The target is a SirB1 N-terminal domain-containing protein from Chloroflexota, possibly just one domain of it: MVTIEPEWTSDFERLGHLTDDQIDLAVASILIAQSNYSELEGESELEALDSMASVLIDRIHESKDDSPLHTMNLLSGWLYEELQYKGNHDNYYDPRNSYINDIIDRRLGIPISLALVYIEVGKRAGIPLVGIGMPGHFLVGHLGISDHFIDPFHSGSIISRQEAIALFKRITANRQQWNESFLDPITNREFIIRMLRNLKAAHLKINDLSQTVKVLDMLVAINPAVIEERRDRGLIHYQLGNRAQALADLKFFSDSSDPSNKDKMVTKIIEALGA

The starting design is a 94-residue minibinder: GIEEVLALIDRLLNLFISIYFAVELKIEAGLDTDKDDGNDNDKIDVDNPDLAKVLDRYNNDPSITVKKSDRMIEKLLDKVDEAIEKLRKLRAAQ

Here is the predicted structure of the unmutated complex.
């Protein structure tokens, strides 16, 4: 008897065990997209990234200038001005803003997913780009310069460190204290976790509980220390009628939680499941 | 009967969970939720058996704040407690 399991589940679990330098953001993004698009192979997406990068390689060579600001300007002009990548301001929570195949096909995304395209095209062209996980607004940094960043949601504009701080204060309404570490590079693992959290919100918004569970499976696999993902998966399993899975996740969360801060909702659902 | 009470508990808990996630999405969107008009009359009918209509109105009503949602959640918890107690009494009567 042949047992068929979805390849993306086992491949994503293996990804969660890699060291950060072994994690490939483009491959991870393809695995994430395969959870929603079972027939997706990912080859055309990788070829598209390579093709976009080849144009940039030629332009850097022709200019004979590989300095950080120059290469960042070339990439922003290419992706945003010529290829017309844009932030999806009108339909921010559309899940298609976060699946790599949809982003490349529609040229629409959110800050982190546009950052993904920017980073992966840059990497293929020899530009050492990184994610900058500033709370409230994801940015792109360059390892060779620490005082300028790319705002991927606003046409790839290059902003100074001071402009990023001002943006943070405006977005948070000055309710969160600035920390200089907010502009440090994030890890590839942290990048994927934040992408998955955006996908969770997007699918919750459209009440797609089946896909929300798959996103939570990936979150639990890559980020097991955050017990709230187990709580959320248990809640969605309950809504789907998956009583055994709901109980397992909710008991894990309850047993892992501080006894002095019991979650009333979780307690009631566990009680109801035993009734 | 018992089946009717079990269905009520399930409906209340599903509504509870849906409101919980809707509140988290409103907070993530940065919606202002500090205002409280002091009116305890709930615009969302938690007793409505058509859960999809209740959630659709909740998601599209900007007057329902996080603070008002917390009071609705407390009312839902009370209704769940009442239903569970009713279930226990019905089972004990067998």
């Amino acid at each position: 008897m042949v047992t068929i399991e979805p390849e993306w589940t086992s491949d994503f679990e293996r990804l969660g065990h890699l060291t950060d330098d072994q994690i490939d953001l483009a491959v991870a993004s393809i695995l994430i997209a395969q959870s929603n698009y079972s027939e997706l192979e990912g080859e055309s997406e990788l070829e598209a990234l390579d093709s976009m990068a080849s144009v940039l390689i030629d332009r850097i060579h022709e200019s004979k200038d590989d300095s950080p600001l120059h290469t960042m300007n070339l990439l922003s002009g290419w992706l945003y001005e010529e290829l017309q990548y844009k932030g999806n301001h009108d339909n921010y929570y559309d899940p298609r803003n976060s699946y790599i195949n949809d982003i490349i096909d529609r040229r629409l995304g959110i800050p982190i997913s546009l950052a993904l395209v920017y980073i992966e095209v840059g990497k293929r062209a020899g530009i050492p780009l990184v994610g900058i996980g500033m709370p409230g607004h994801f940015l792109v940094g360059h390892l060779g310069i620490s005082d300028h960043f790319i705002d991927p949601f606003h046409s790839g504009s290059i902003i100074s460190r001071q402009e990023a701080i001002a943006l943070f204060k405006r977005i948070t309404a000055n309710r969160q204290q600035w920390n200089e570490s907010f502009l440090d590079p994030i890890t590839n693992r942290e990048f994927i976790i934040r992408m998955l959290r955006n996908l969770k919100a997007a699918h919750l918004k459209i009440n797609d509980l089946s896909q929300t569970v798959k996103v939570l499976d990936m979150l639990v696999a890559i980020n097991p220390a955050v017990i709230e993902e187990r709580r959320d998966r248990g809640l969605i399993h309950y809504q789907l009628g998956n009583r055994a899975q709901a109980l397992a996740d909710l008991k894990f969360f309850s047993d892992s939680s501080d006894p002095s801060n019991k979650d009333k909702m979780v307690t009631k659902i566990i009680e109801a499941l035993g009734a | 009967g018992i089946e009717e009470v079990l269905a009520l508990i399930d409906r209340l808990l599903n509504l509870f969970i849906s409101i919980y996630f809707a509140v988290e999405l409103k907070i993530e969107a940065g919606l202002d939720t500090d205002k409280d008009d002091g009116n305890d009359n709930d615009k969302i009918d938690v007793d409505n058996p058509d859960l999809a209509k209740v959630l659709d109105r909740y998601n599209n009503d900007p007057s329902i704040t996080v603070k008002k949602s917390d009071r609705m959640i407390e009312k839902l918890l009370d209704k769940v407690d009442e239903a569970i107690e009713k279930l226990r009494k019905l089972r004990a009567a067998q």

The site is mostly helical. The target's Leu204, Leu235, Ile236, Met265 and Ile269 offer hydrophobic surface, alongside the polar Tyr238 and Gln239 and charged residues such as Lys205, Arg231, Lys268 and Glu271. The starting binder meets it with helices 1 and 3. Every structure here is a computer model, and every outcome is a prediction drawn from such models, with nothing measured.

What happens with Ala29Glu, which puts an acid on the binder's helix 1 where alanine only grazes the target's Tyr93? The mutant ranks about level with the start, and the swap is not kept. Glutamate rests against Tyr93 and forms a salt bridge with the target's Lys205. Pairing charges means stripping some water from both, which may cancel the gain.

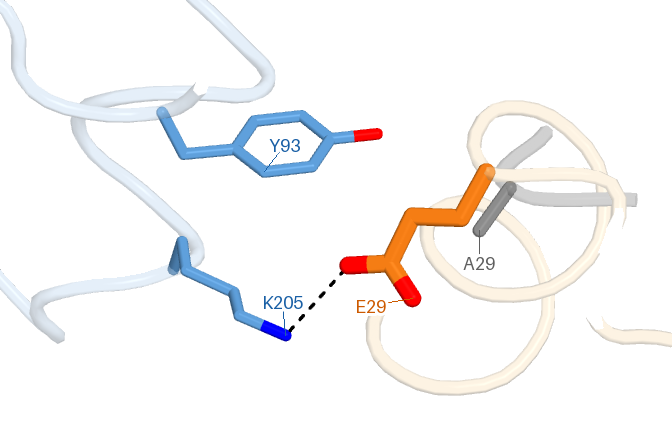
Ala29Glu beside the target's Tyr93 and Lys205, with the old side chain gray, the new one orange and target residues blue. The close-ups each come from a single predicted structure, whose polar contacts are dashed; the description keeps to bonds found in a majority of the models.

The binder's Tyr20 hydrogen-bonds to the target's Arg231 and lies against its Leu235 and Met265. What does removing the hydroxyl with Tyr20Phe do? The ranking hardly moves, so tyrosine stays. Phenylalanine gives up the hydrogen bond but touches all three target residues, suggesting that the hydroxyl adds little.

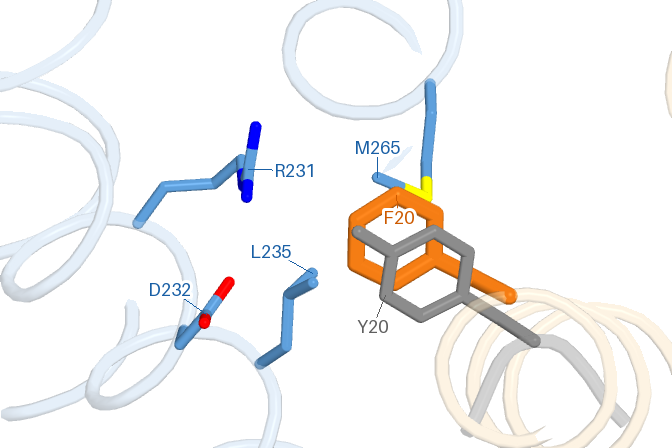
Tyr20Phe with the target's Arg231, Asp232, Leu235 and Met265.

How does Leu25Tyr fare, where the binder's leucine nestles against the target's Ala201, Leu204 and Lys205? It comes out behind in the prediction and is dropped. Tyrosine reaches the target's Tyr93 but leaves Leu204, while on helix 3 the binder's Leu77 and Ile84 lose touch with the target's Lys268 and Glu271. The long, rigid ring may fit this spot poorly enough to nudge the whole binder.

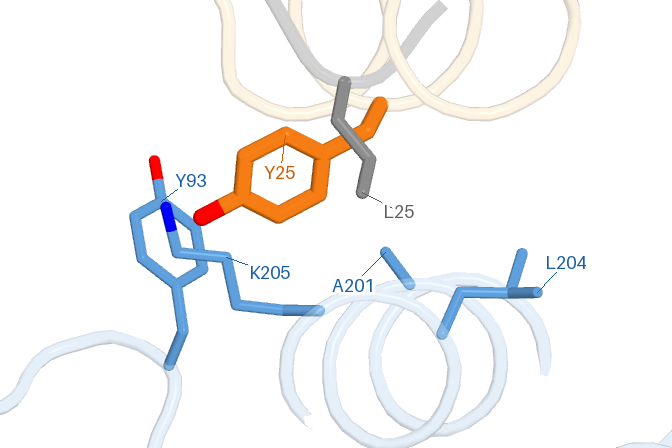
Leu25Tyr among the target's Tyr93, Ala201, Leu204 and Lys205.

One turn away, the binder's Phe21 sits against the target's Leu204, Asp232, Leu235 and Ile236. What follows from Phe21Gly? This mutant ranks far worse than the start and is discarded. The prediction settles on no reliable placement for the binder, so there are no new contacts to read. Losing the ring probably uncovers a largely hydrophobic patch, and flexible glycine may also weaken the helix.

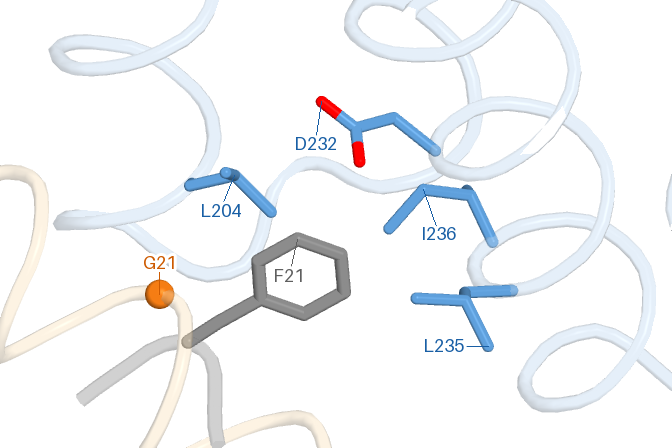
Phe21Gly with the target's Leu204, Asp232, Leu235 and Ile236.

What about Asn59Val, on the binder's helix 2, where asparagine has no consistent contact with the target? It comes out far ahead in the prediction and becomes the best design so far. Valine itself only brushes the target's Lys205, but the binder's Ala52 now rests on the target's Asn207, and the binder's Asn60 hydrogen-bonds to Lys205. The benefit may be indirect, with a hydrophobic side chain settling helix 2 so that its neighbours can reach the target.

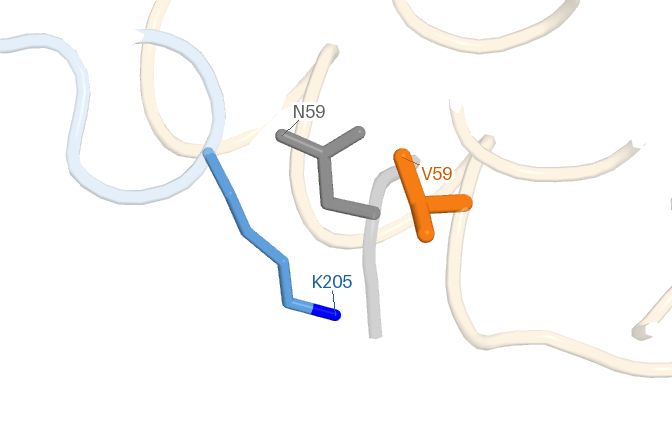
Asn59Val near the target's Lys205, with the old binder laid onto the new pose.

With Val59 in place, the binder's Asp10 hydrogen-bonds to the target's Tyr238 and forms a salt bridge with its Arg243. Where does Asp10Leu land? It falls far behind the best design so far, and aspartate stays. Leucine still touches Tyr238, but a hydrocarbon side chain can neither accept a hydrogen bond nor pair with arginine. Nonpolar contact appears to be a poor substitute for those interactions here.

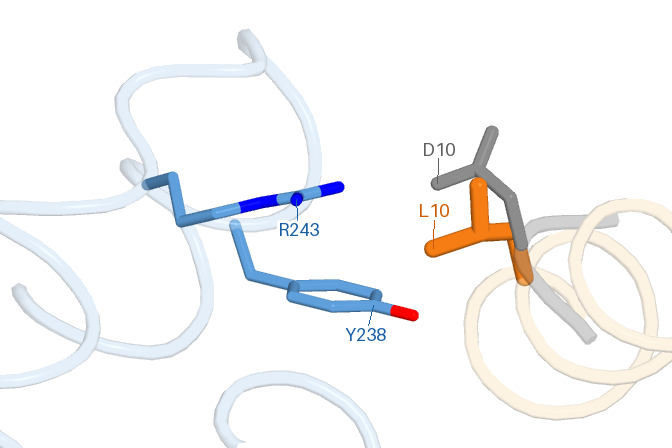
Asp10Leu beside the target's Tyr238 and Arg243.

The binder's Phe16 leans on the target's Met265. What comes of shrinking it with Phe16Val? The mutant ranks better, so the best design so far now carries both Val16 and Val59. Valine keeps the Met265 contact, and the binder's Leu77 now reaches that methionine too, perhaps because the smaller side chain makes room for helix 3. The salt bridge from the binder's Asp10 to the target's Arg243 disappears, hinting that this aspartate matters more for its hydrogen bond or its polarity.

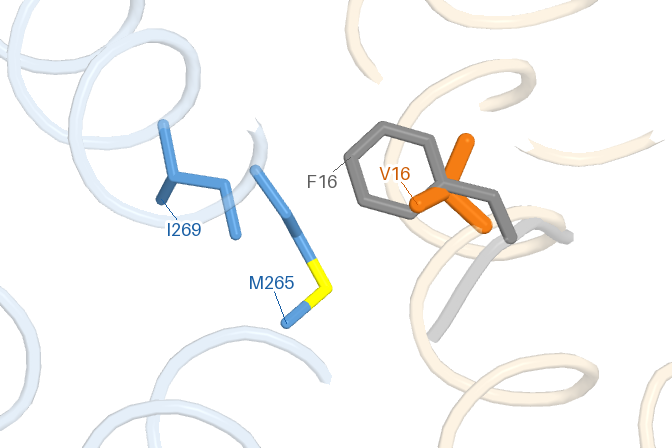
Phe16Val with the target's Met265 and Ile269.

What does Leu13Phe do, enlarging a binder side chain that touches the target's Tyr238 and Ile269? It ranks about the same as the best design so far and is not adopted. The ring keeps those partners and adds the target's Lys268 and Ala272, but the binder's Ile84 and Arg88 both lose their contact with the target's Glu271. Gains on one helix may be offset by losses on another.

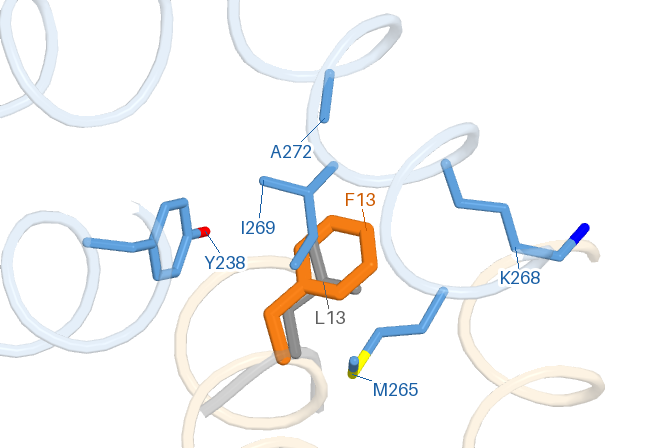
Leu13Phe among the target's Tyr238, Met265, Lys268, Ile269 and Ala272.

The binder's Ile9 only skims the target's Ala272. How does the longer, positive side chain of Ile9Arg compare? The prediction is essentially a tie, and isoleucine remains. Arginine lies against Ala272 but comes near the like charge of the target's Arg243. Elsewhere, the binder's Glu74 gains a salt bridge to the target's Lys264, while the binder's Arg88 loses its bridge to the target's Glu271. These effects plausibly balance.

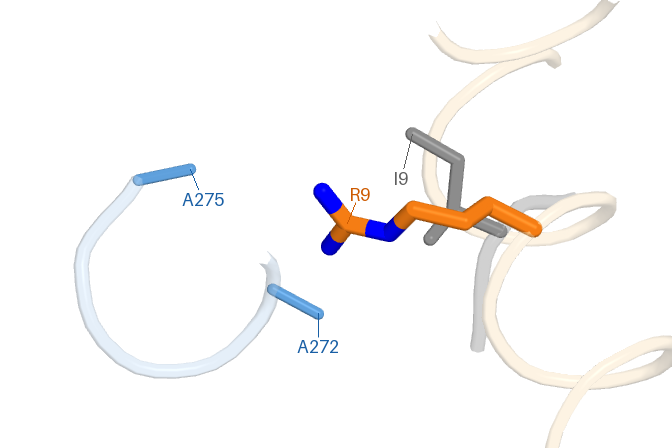
Ile9Arg near the target's Ala272 and Ala275.

What happens when Ser18Val replaces a binder serine that hydrogen-bonds to the target's Gln239? The mutant comes out about even and is not carried forward. Valine makes only glancing contact with Gln239. The binder's Asn14 also loses its backbone hydrogen bond to that glutamine, and the binder's Ala52 slips off the target's Asn207. Either these contacts count for little, or the salt bridge that again appears between binder Glu74 and target Lys264 compensates.

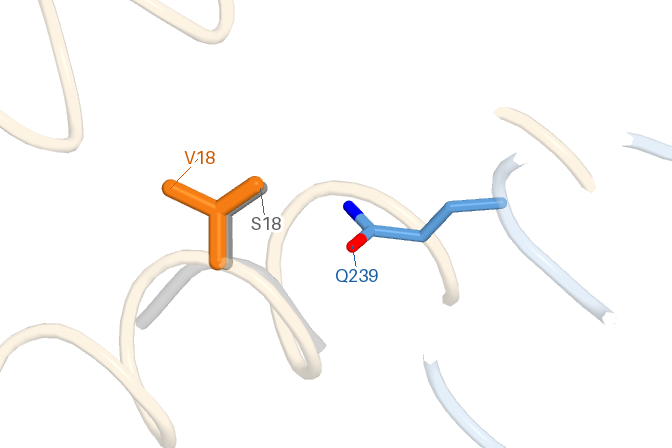
Ser18Val beside the target's Gln239.

On helix 2, the binder's Ala52 rests on the target's Asn207. What is the effect of taking away its methyl group with Ala52Gly? The ranking stays much the same, and alanine is retained. Glycine scarcely reaches Asn207, while contacts appear elsewhere, including one between the binder's Leu25 and the target's Leu204. The alanine's contact therefore seems unlikely to explain the large gain from Asn59Val by itself.

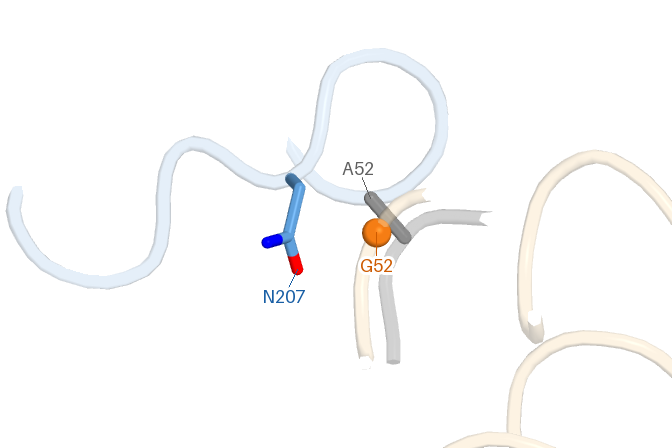
Ala52Gly next to the target's Asn207.

The binder's Asn14 lies against the target's Tyr238 and makes a backbone hydrogen bond with its Gln239. How does Asn14Tyr turn out? It ranks worse than the best design so far and is set aside. Tyrosine presses against Gln239, but the hydrogen bond and the Tyr238 contact are gone, although binder Asp10 regains its bridge to target Arg243. Since Ser18Val loses the same hydrogen bond without falling behind, the ring's bulk or the lost Tyr238 contact is the likelier cause.

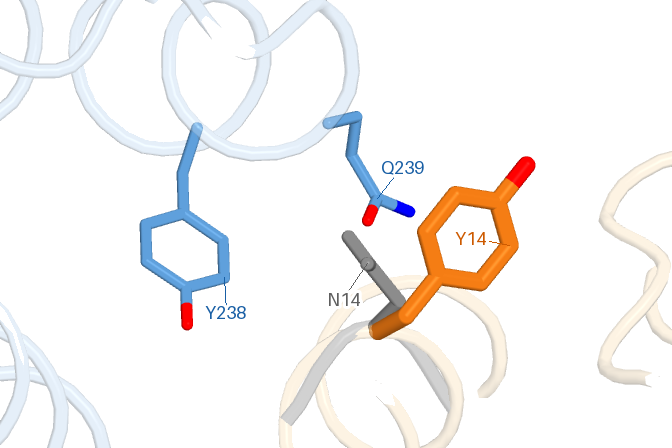
Asn14Tyr with the target's Tyr238 and Gln239.

Back at the binder's Tyr20, with its hydrogen bond to the target's Arg231 and its ring on Leu235 and Met265, what does Tyr20His bring? The mutant ranks about level, so tyrosine again stays. Histidine loses the hydrogen bond but still covers Leu235 and Met265. All the rings tried here share that packing, which may be why they are interchangeable in the prediction.

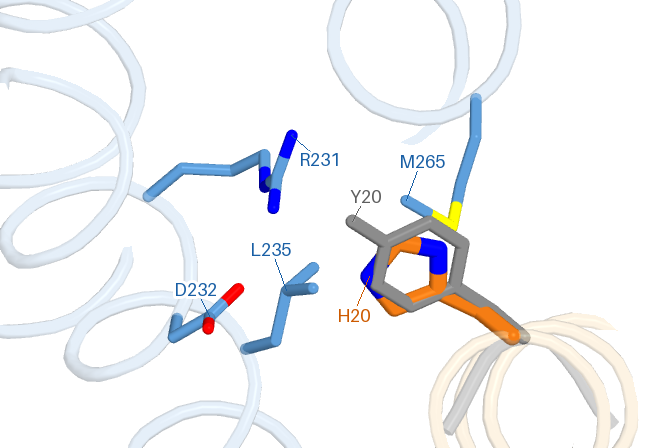
Tyr20His with the target's Arg231, Asp232, Leu235 and Met265.

Near the end of helix 3, the binder's Arg91 now just brushes the target's Ala275. What does Arg91Val change? Very little in the ranking, and the swap is not taken up. Valine makes no lasting contact with the target, and the other contacts are undisturbed. This position probably lies too far out to matter much.

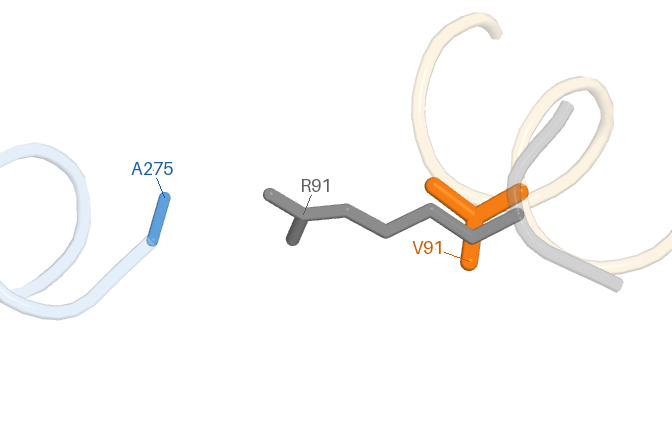
Arg91Val near the target's Ala275.

The binder's Asp81 sits against the target's Lys268 and forms a salt bridge with it. Where does Asp81Gly rank? It comes out roughly even, leaving the best design so far unchanged. Glycine hardly touches Lys268, but the binder's Ile84 and Leu87 gain contact with the target's Ala272 and Ala275, and binder Asp10 pairs with target Arg243 again. The lost bridge may be worth little, or these gains may make up for it.

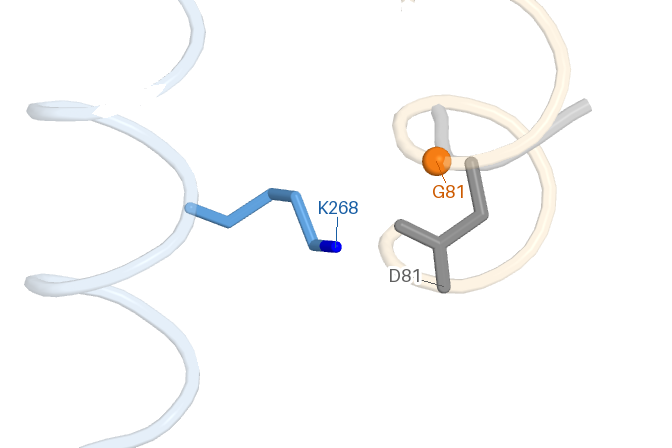
Asp81Gly beside the target's Lys268.

The best design overall carries Phe16Val and Asn59Val, ranks far better than the start and has a confidently predicted interface: GIEEVLALIDRLLNLVISIYFAVELKIEAGLDTDKDDGNDNDKIDVDNPDLAKVLDRYVNDPSITVKKSDRMIEKLLDKVDEAIEKLRKLRAAQ

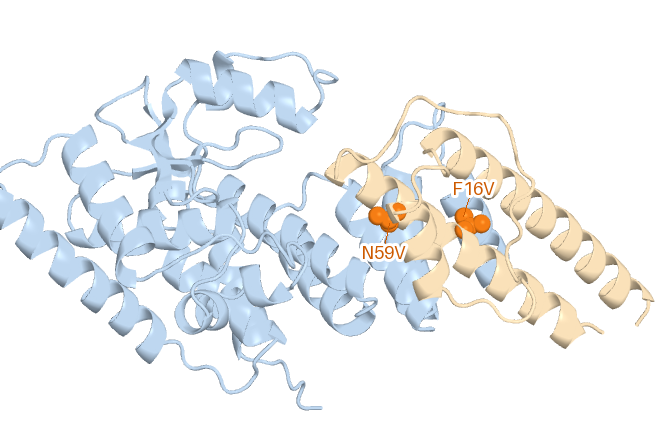
The final complex, with the target pale blue, the binder pale orange and the side chains changed by Phe16Val and Asn59Val as orange spheres.

Against this target, the predictions favor a binder whose helix 1 lays a hydrophobic face across the site. The binder's Phe21 appears to be an anchor, and its Leu13 and Ile17 cover the target's Tyr238 and Ile269, though Ile17 is never varied. Size needs matching to each binder position: valine ranks above phenylalanine at 16 and leucine above tyrosine at 25, while 13 accepts leucine or phenylalanine and 20 accepts every ring tried. Near the target's Tyr238, the predictions favor the binder's small, polar Asp10 and Asn14. On helix 2 they strongly favor valine over asparagine at 59, despite its slight direct contact.

Helix 3 adds packing through the binder's Leu77, Val80 and Ile84, along with salt bridges from Asp81 and Arg88, though mutants lacking either bridge can rank just as well. The swaps to avoid, by these predictions, are those that strip the binder's position 21 to glycine, trade its Asp10 for leucine, or put a bulky tyrosine at 14 or 25.